Engineer: The target is the RRM domain of Schizosaccharomyces pombe pre-mRNA-splicing factor cwf2: YTLYVGGITPTDDIEEIVSRHFAEWGDIERIRVLNSRGIAFITYLNEANAQFAKEAMAHQSLDHDECLNVRWATT

The starting design is a 94-residue minibinder: SSKPIKKILKLIDQVASILPGYPTIVKLLRNILSLIKKYVGPKYAKEALRLAKELVKAAERWKASGKKSKKALQEIRQNAYNLRMYVDRVLEAQ

Here is the predicted structure of the unmutated complex.
Amino acid sequence: YTLYVGGITPTDDIEEIVSRHFAEWGDIERIRVLNSRGIAFITYLNEANAQFAKEAMAHQSLDHDECLNVRWATT
Amino acid sequence: SSKPIKKILKLIDQVASILPGYPTIVKLLRNILSLIKKYVGPKYAKEALRLAKELVKAAERWKASGKKSKKALQEIRQNAYNLRMYVDRVLEAQ
């Protein structure tokens, strides 16, 4: 159950920032980050938690003035 | 006599007050509250109130557990999601 998250401010600490916000929705199995592109892929252990995160985080900000694009990943 | 919308706002504030360790969930609840205040009129408020009460019940179980029950936290997530989905359906119906 993997989410694509785009629109992240490209910083060196994307993994820490994304982990902190998205872990509130449940246990995360894996995070893959493309720092320079402001993209992350987040895999939850539980499908329900991934669905909660997808709906909750769409168009939200993290630590900066973001507008997140959150979608189901095709992997 | 309180309107159902005012009661919903109070209930959501109660849940937010016991989740300071979950600022991202609190942000979702505040966004839901804003959407309810703006778009959910009297016609749809009864079901929104029922869902807000279920969220409060889950939050009370979380607090009673000393903020440690993973099951209660999962119920908070589920009920916040249910309320968000209901608000989305109301917006689509209008």
């Amino acid at each position: 159950y993997t989410l694509y998250v785009g629109g992240i401010t490209p910083t060196d600490d994307i993994e820490e920032i994304v982990s902190r916000h998205f872990a509130e929705w449940g246990d995360i199995e894996r995070i893959r980050v493309l720092n320079s592109r402001g993209i992350a892929f987040i895999t939850y252990l539980n499908e329900a938690n991934a669905q909660f995160a997808k709906e909750a985080m769409a168009h939200q900000s993290l630590d900066h003035d973001e507008c997140l694009n959150v979608r189901w990943a095709t992997t | 006599s309180s309107k159902p919308i005012k009661k919903i706002l109070k209930l959501i504030d109660q849940v937010a007050s016991i989740l300071p360790g979950y600022p991202t969930i609190v942000k979702l609840l505040r966004n839901i509250l804003s959407l309810i205040k703006k778009y959910v009129g009297p016609k749809y408020a009864k079901e929104a109130l029922r869902l807000a009460k279920e969220l409060v019940k889950a939050a009370e179980r979380w607090k009673a557990s000393g903020k440690k029950s993973k099951k209660a936290l999962q119920e908070i997530r589920q009920n916040a999601y249910n309320l968000r989905m209901y608000v989305d359906r109301v917006l689509e119906a209008q």

Where do they meet?

Analyst: Binder helices 2 and 4 cover a mostly helical patch where the target's aromatic W25 and F52 lie alongside its acidic E24 and E55. All structures here, and all verdicts on binding, are computed rather than measured. Each step modifies the incumbent, the best design so far.

Engineer: The first swap is I to Y at position 25, in helix 2. The isoleucine rests against target E24 and W25, with a backbone hydrogen bond to E24.

Analyst: Computed binding drops sharply, and no reliable pose emerges. Tyrosine may be too bulky here. The start remains the incumbent.

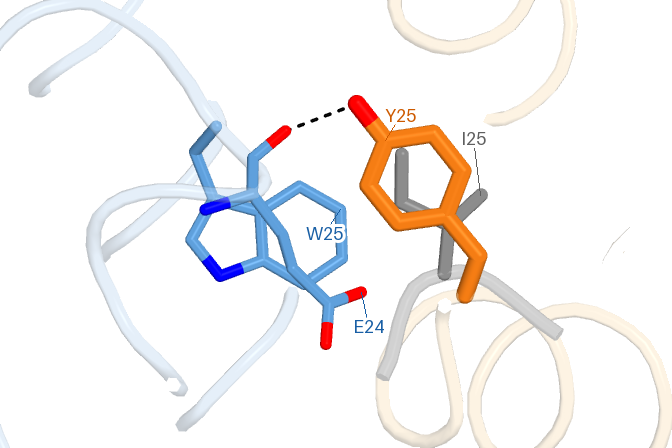
I to Y at position 25 beside target E24 and W25, with the old side chain gray, the new orange and target residues blue. Dashes in these pictures mark polar contacts in a single prediction; the text follows the consensus of the predictions, so the two can differ.

Engineer: What about L to F at position 28 with R to L at position 77? L28 touches target W25 and A56. R77 lies against W25 and F52 and hydrogen-bonds to the backbone of E24 and W25.

Analyst: The pair is predicted to bind worse and is dropped. Both positions keep their packing partners, but leucine cannot make arginine's hydrogen bonds, a plausible cause. Binder Y81 also loses target Q51 and binder M85 loses E55, though binder K70 gains a salt bridge to target D27.

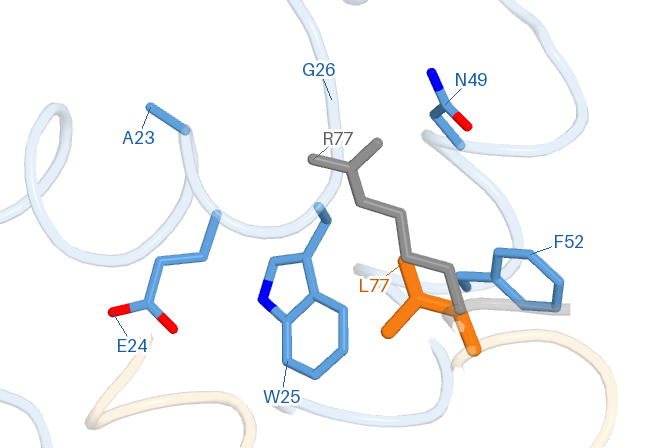
R to L at position 77, with target residues including E24, W25 and F52.

Engineer: Next come P to E at position 4 and K to E at position 7, in helix 1. Neither old residue has a steady target contact.

Analyst: Computed binding goes up, making this the incumbent. The glutamates have no steady contacts either, but binder R84 now hydrogen-bonds to the target backbone at E55, A56 and A58, and binder D88 no longer sits near E55. The benefit seems indirect, and neither swap can be credited alone.

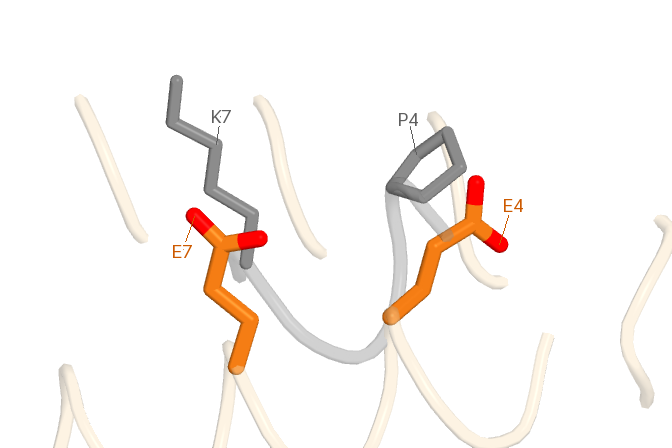
P to E at position 4 and K to E at position 7, with no target residue close enough to draw.

Engineer: And G to L at position 21 with Q to K at position 74? The loop glycine grazes target E24, while Q74 in helix 4 hydrogen-bonds to target N49.

Analyst: That is predicted to bind far worse, so the incumbent stays. With no dependable pose, the cause is unclear: the loop may need glycine's flexibility, or lysine may suit N49 poorly.

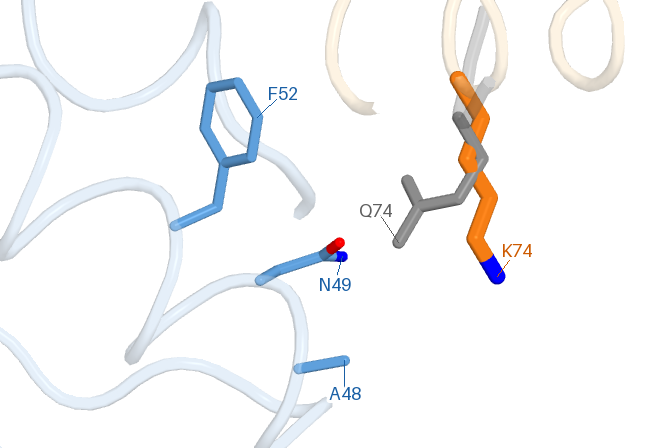
Q to K at position 74, near target A48, N49 and F52.

Engineer: This step combines Y to T at position 22 and R to S at position 84. Loop residue Y22 leans on target E24, and R84 has those backbone hydrogen bonds.

Analyst: Computed binding falls steeply, and both swaps are discarded. The binder cannot be placed with confidence. Either shorter side chain might fail to reach its partners.

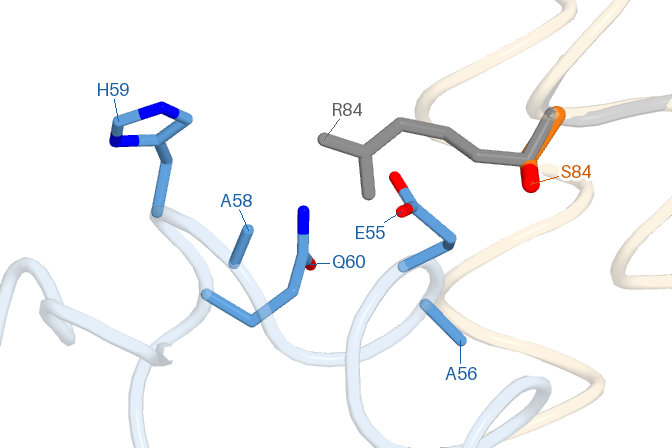
R to S at position 84, laid onto the earlier design's pose near target E55, A56 and A58.

Engineer: How about A to G at position 80, in helix 4? The alanine only brushes target W25.

Analyst: It is predicted to bind far worse, so alanine stays. Glycine makes no steady contact, and binder R84 loses its hydrogen bond to the E55 backbone. Glycine probably loosens a helix that carries much of the interface.

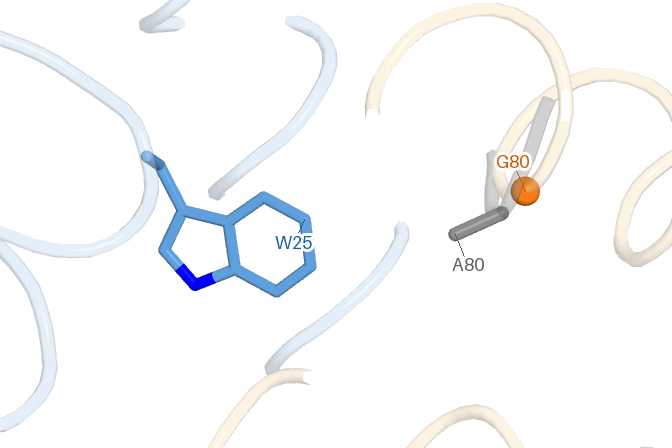
A to G at position 80, beside target W25.

Engineer: What does L to F at position 28 do alone, where leucine meets target W25 and A56?

Analyst: Computed binding rises, and F28 joins the incumbent. It touches the same residues, perhaps filling the space beside the tryptophan more fully. The gain comes although binder K27 loses hydrogen bonds to the target backbone at S61 and L62, R84 loses its bond to the E55 backbone, and D88 nears E55 again. This suggests the swap at 77 hurt the earlier pair.

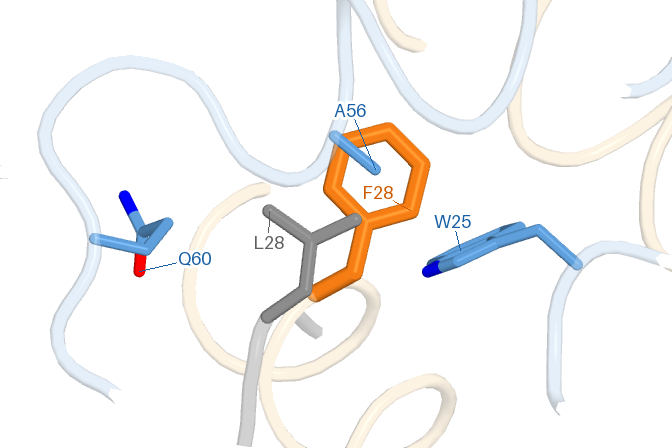
L to F at position 28, with target W25, A56 and Q60.

Engineer: Now take Y to F at position 22 and Q to H at position 78. The old residues contact target E24 and F52, respectively.

Analyst: Predicted binding is about level, and the incumbent stands. Each replacement keeps its partner, so the tyrosine hydroxyl looks dispensable.

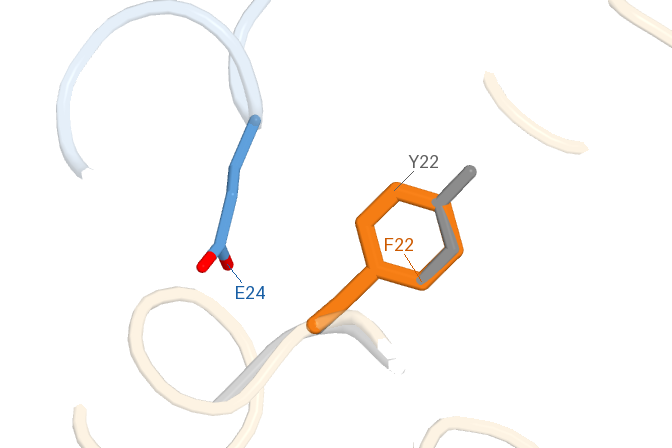
Y to F at position 22, beside target E24.

Engineer: What of F to L at position 28 with N to K at position 31? F28 sits against target W25 and A56, and N31 hydrogen-bonds to target Q60.

Analyst: Computed binding goes down, so neither is kept. Leucine retains those partners, but lysine only skims Q60, while binder K27 regains its bond to the S61 backbone. Giving up phenylalanine probably costs something; lysine's share is uncertain.

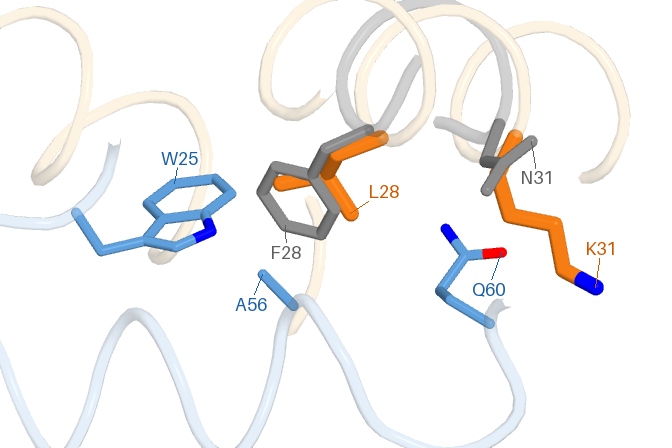
F to L at position 28 and N to K at position 31, with target W25, A56 and Q60.

Engineer: Next is Y to E at position 81, in helix 4. The tyrosine lies across target Q51, F52 and E55 and hydrogen-bonds to Q51.

Analyst: The variant is predicted to bind far worse and is set aside. Glutamate loses those contacts and puts a negative charge near E55, likely adding repulsion to lost packing. Among other shifts, binder R77 loses its bond to the W25 backbone and M85 leaves E55.

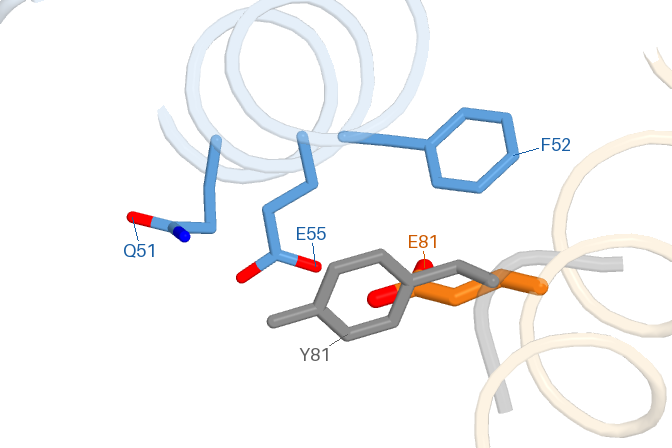
Y to E at position 81, with target Q51, F52 and E55.

Engineer: And I to V at position 5, a helix 1 residue with no lasting target contact?

Analyst: Computed binding hardly moves, and isoleucine stays. Valine makes no steady contact either, so the small trim seems tolerated.

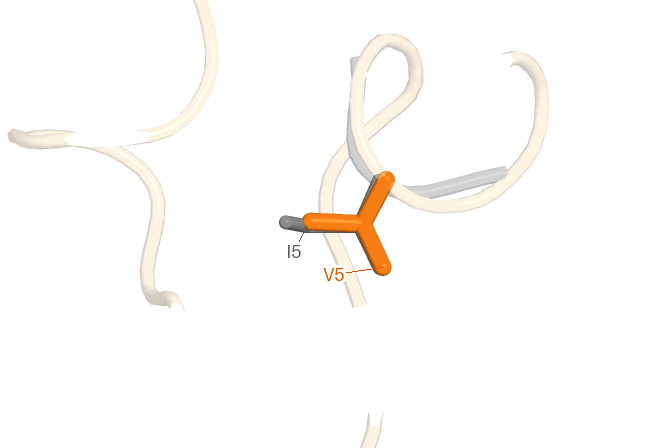
I to V at position 5, with no target residue near enough to show.

Engineer: This step pairs W to Y at position 62 with R to K at position 84. W62, in helix 3, has no steady target contact. In the incumbent, R84 rests against target E55 and forms a salt bridge with it.

Analyst: This design is predicted to bind better and becomes the incumbent. K84 keeps the packing and salt bridge, and Y62 stays off the interface. The contacts don't explain the gain, which could come from either swap.

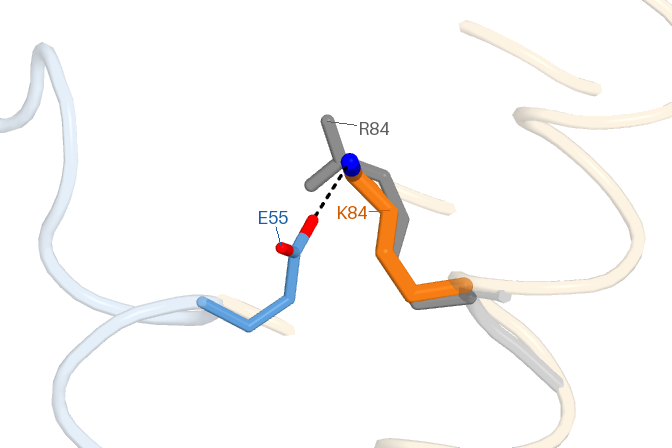
R to K at position 84, beside target E55.

Engineer: How does R to Y at position 30 fare? The arginine is in helix 2 but has no regular target partner.

Analyst: Predicted binding is essentially unchanged, so the swap is not adopted. Tyrosine finds no partner either, and presumably points away from the site.

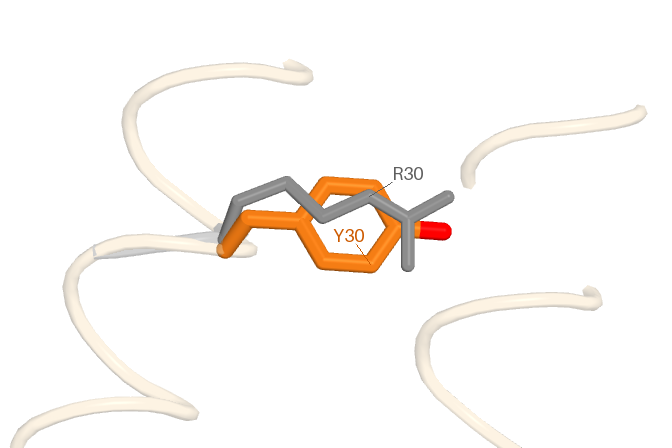
R to Y at position 30, with no target residue in drawing range.

Engineer: Consider I to Q at position 25 with N to G at position 31. I25 contacts target E24 and W25, and N31 bonds to Q60.

Analyst: Computed binding goes far down, and the incumbent holds. No trustworthy pose is found. Glutamine may be too polar against the tryptophan, while glycine removes a hydrogen-bonding side chain and may weaken helix 2.

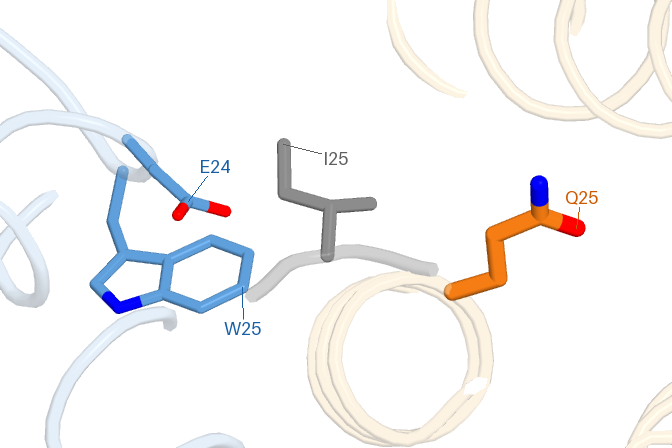
I to Q at position 25, with target E24 and W25.

Engineer: What about S to G at position 34 and V to I at position 56, in binder helices 2 and 3? Neither steadily touches the target.

Analyst: Computed binding stays about the same, and neither is carried forward. The replacements also lack steady contacts, which may be why.

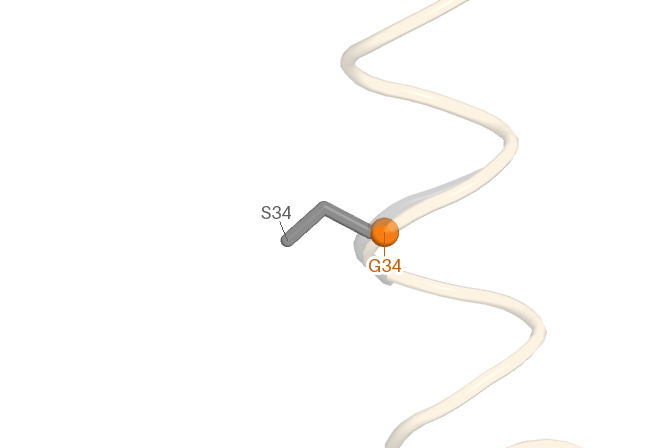
S to G at position 34, with no target residue close enough to draw.

Engineer: And P to G at position 20, in the loop, with R to Y at position 30? Both old residues lack steady target contacts.

Analyst: There is no real change in predicted binding, so the incumbent remains. Neither new residue engages the target, and the loop apparently manages without proline.

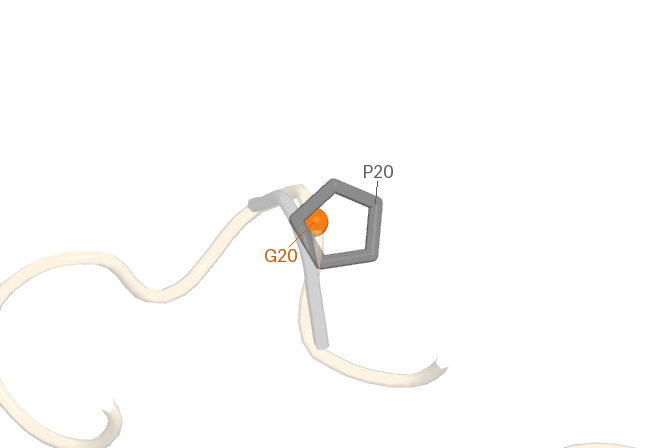
P to G at position 20, with no target residue near enough to show.

Engineer: Which design comes out best?

Analyst: The one carrying E4, E7, F28, Y62 and K84. It has a confidently modelled interface and is predicted to bind far better than the start: SSKEIKEILKLIDQVASILPGYPTIVKFLRNILSLIKKYVGPKYAKEALRLAKELVKAAERYKASGKKSKKALQEIRQNAYNLKMYVDRVLEAQ

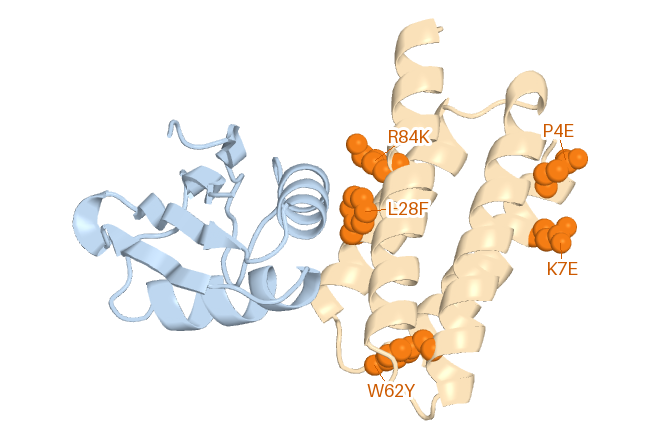
The final complex, with the target pale blue, the binder pale orange and side chains that differ from the start as orange spheres.

Engineer: So what does this target want from a binder?

Analyst: The predictions favor nonpolar packing around target W25 and F52: isoleucine at binder position 25, phenylalanine over leucine at 28, and tyrosine at 81. They also favor arginine at 77, which combines packing with hydrogen bonds to the target backbone. A positive side chain at 84 suits target E55, and an aromatic ring at 22 suits the contact with E24.

The best model also keeps hydrogen bonds from binder T24 to target H21 and E24, K27 to S61, N31 to Q60 and Q74 to N49, though no swap isolates their value.

The predictions argue against tyrosine, and probably polar residues, at 25, glycine at 80, and an acid at 81. Changes away from the interface can raise computed binding, as the glutamates at 4 and 7 do together, but most of those tried leave it level.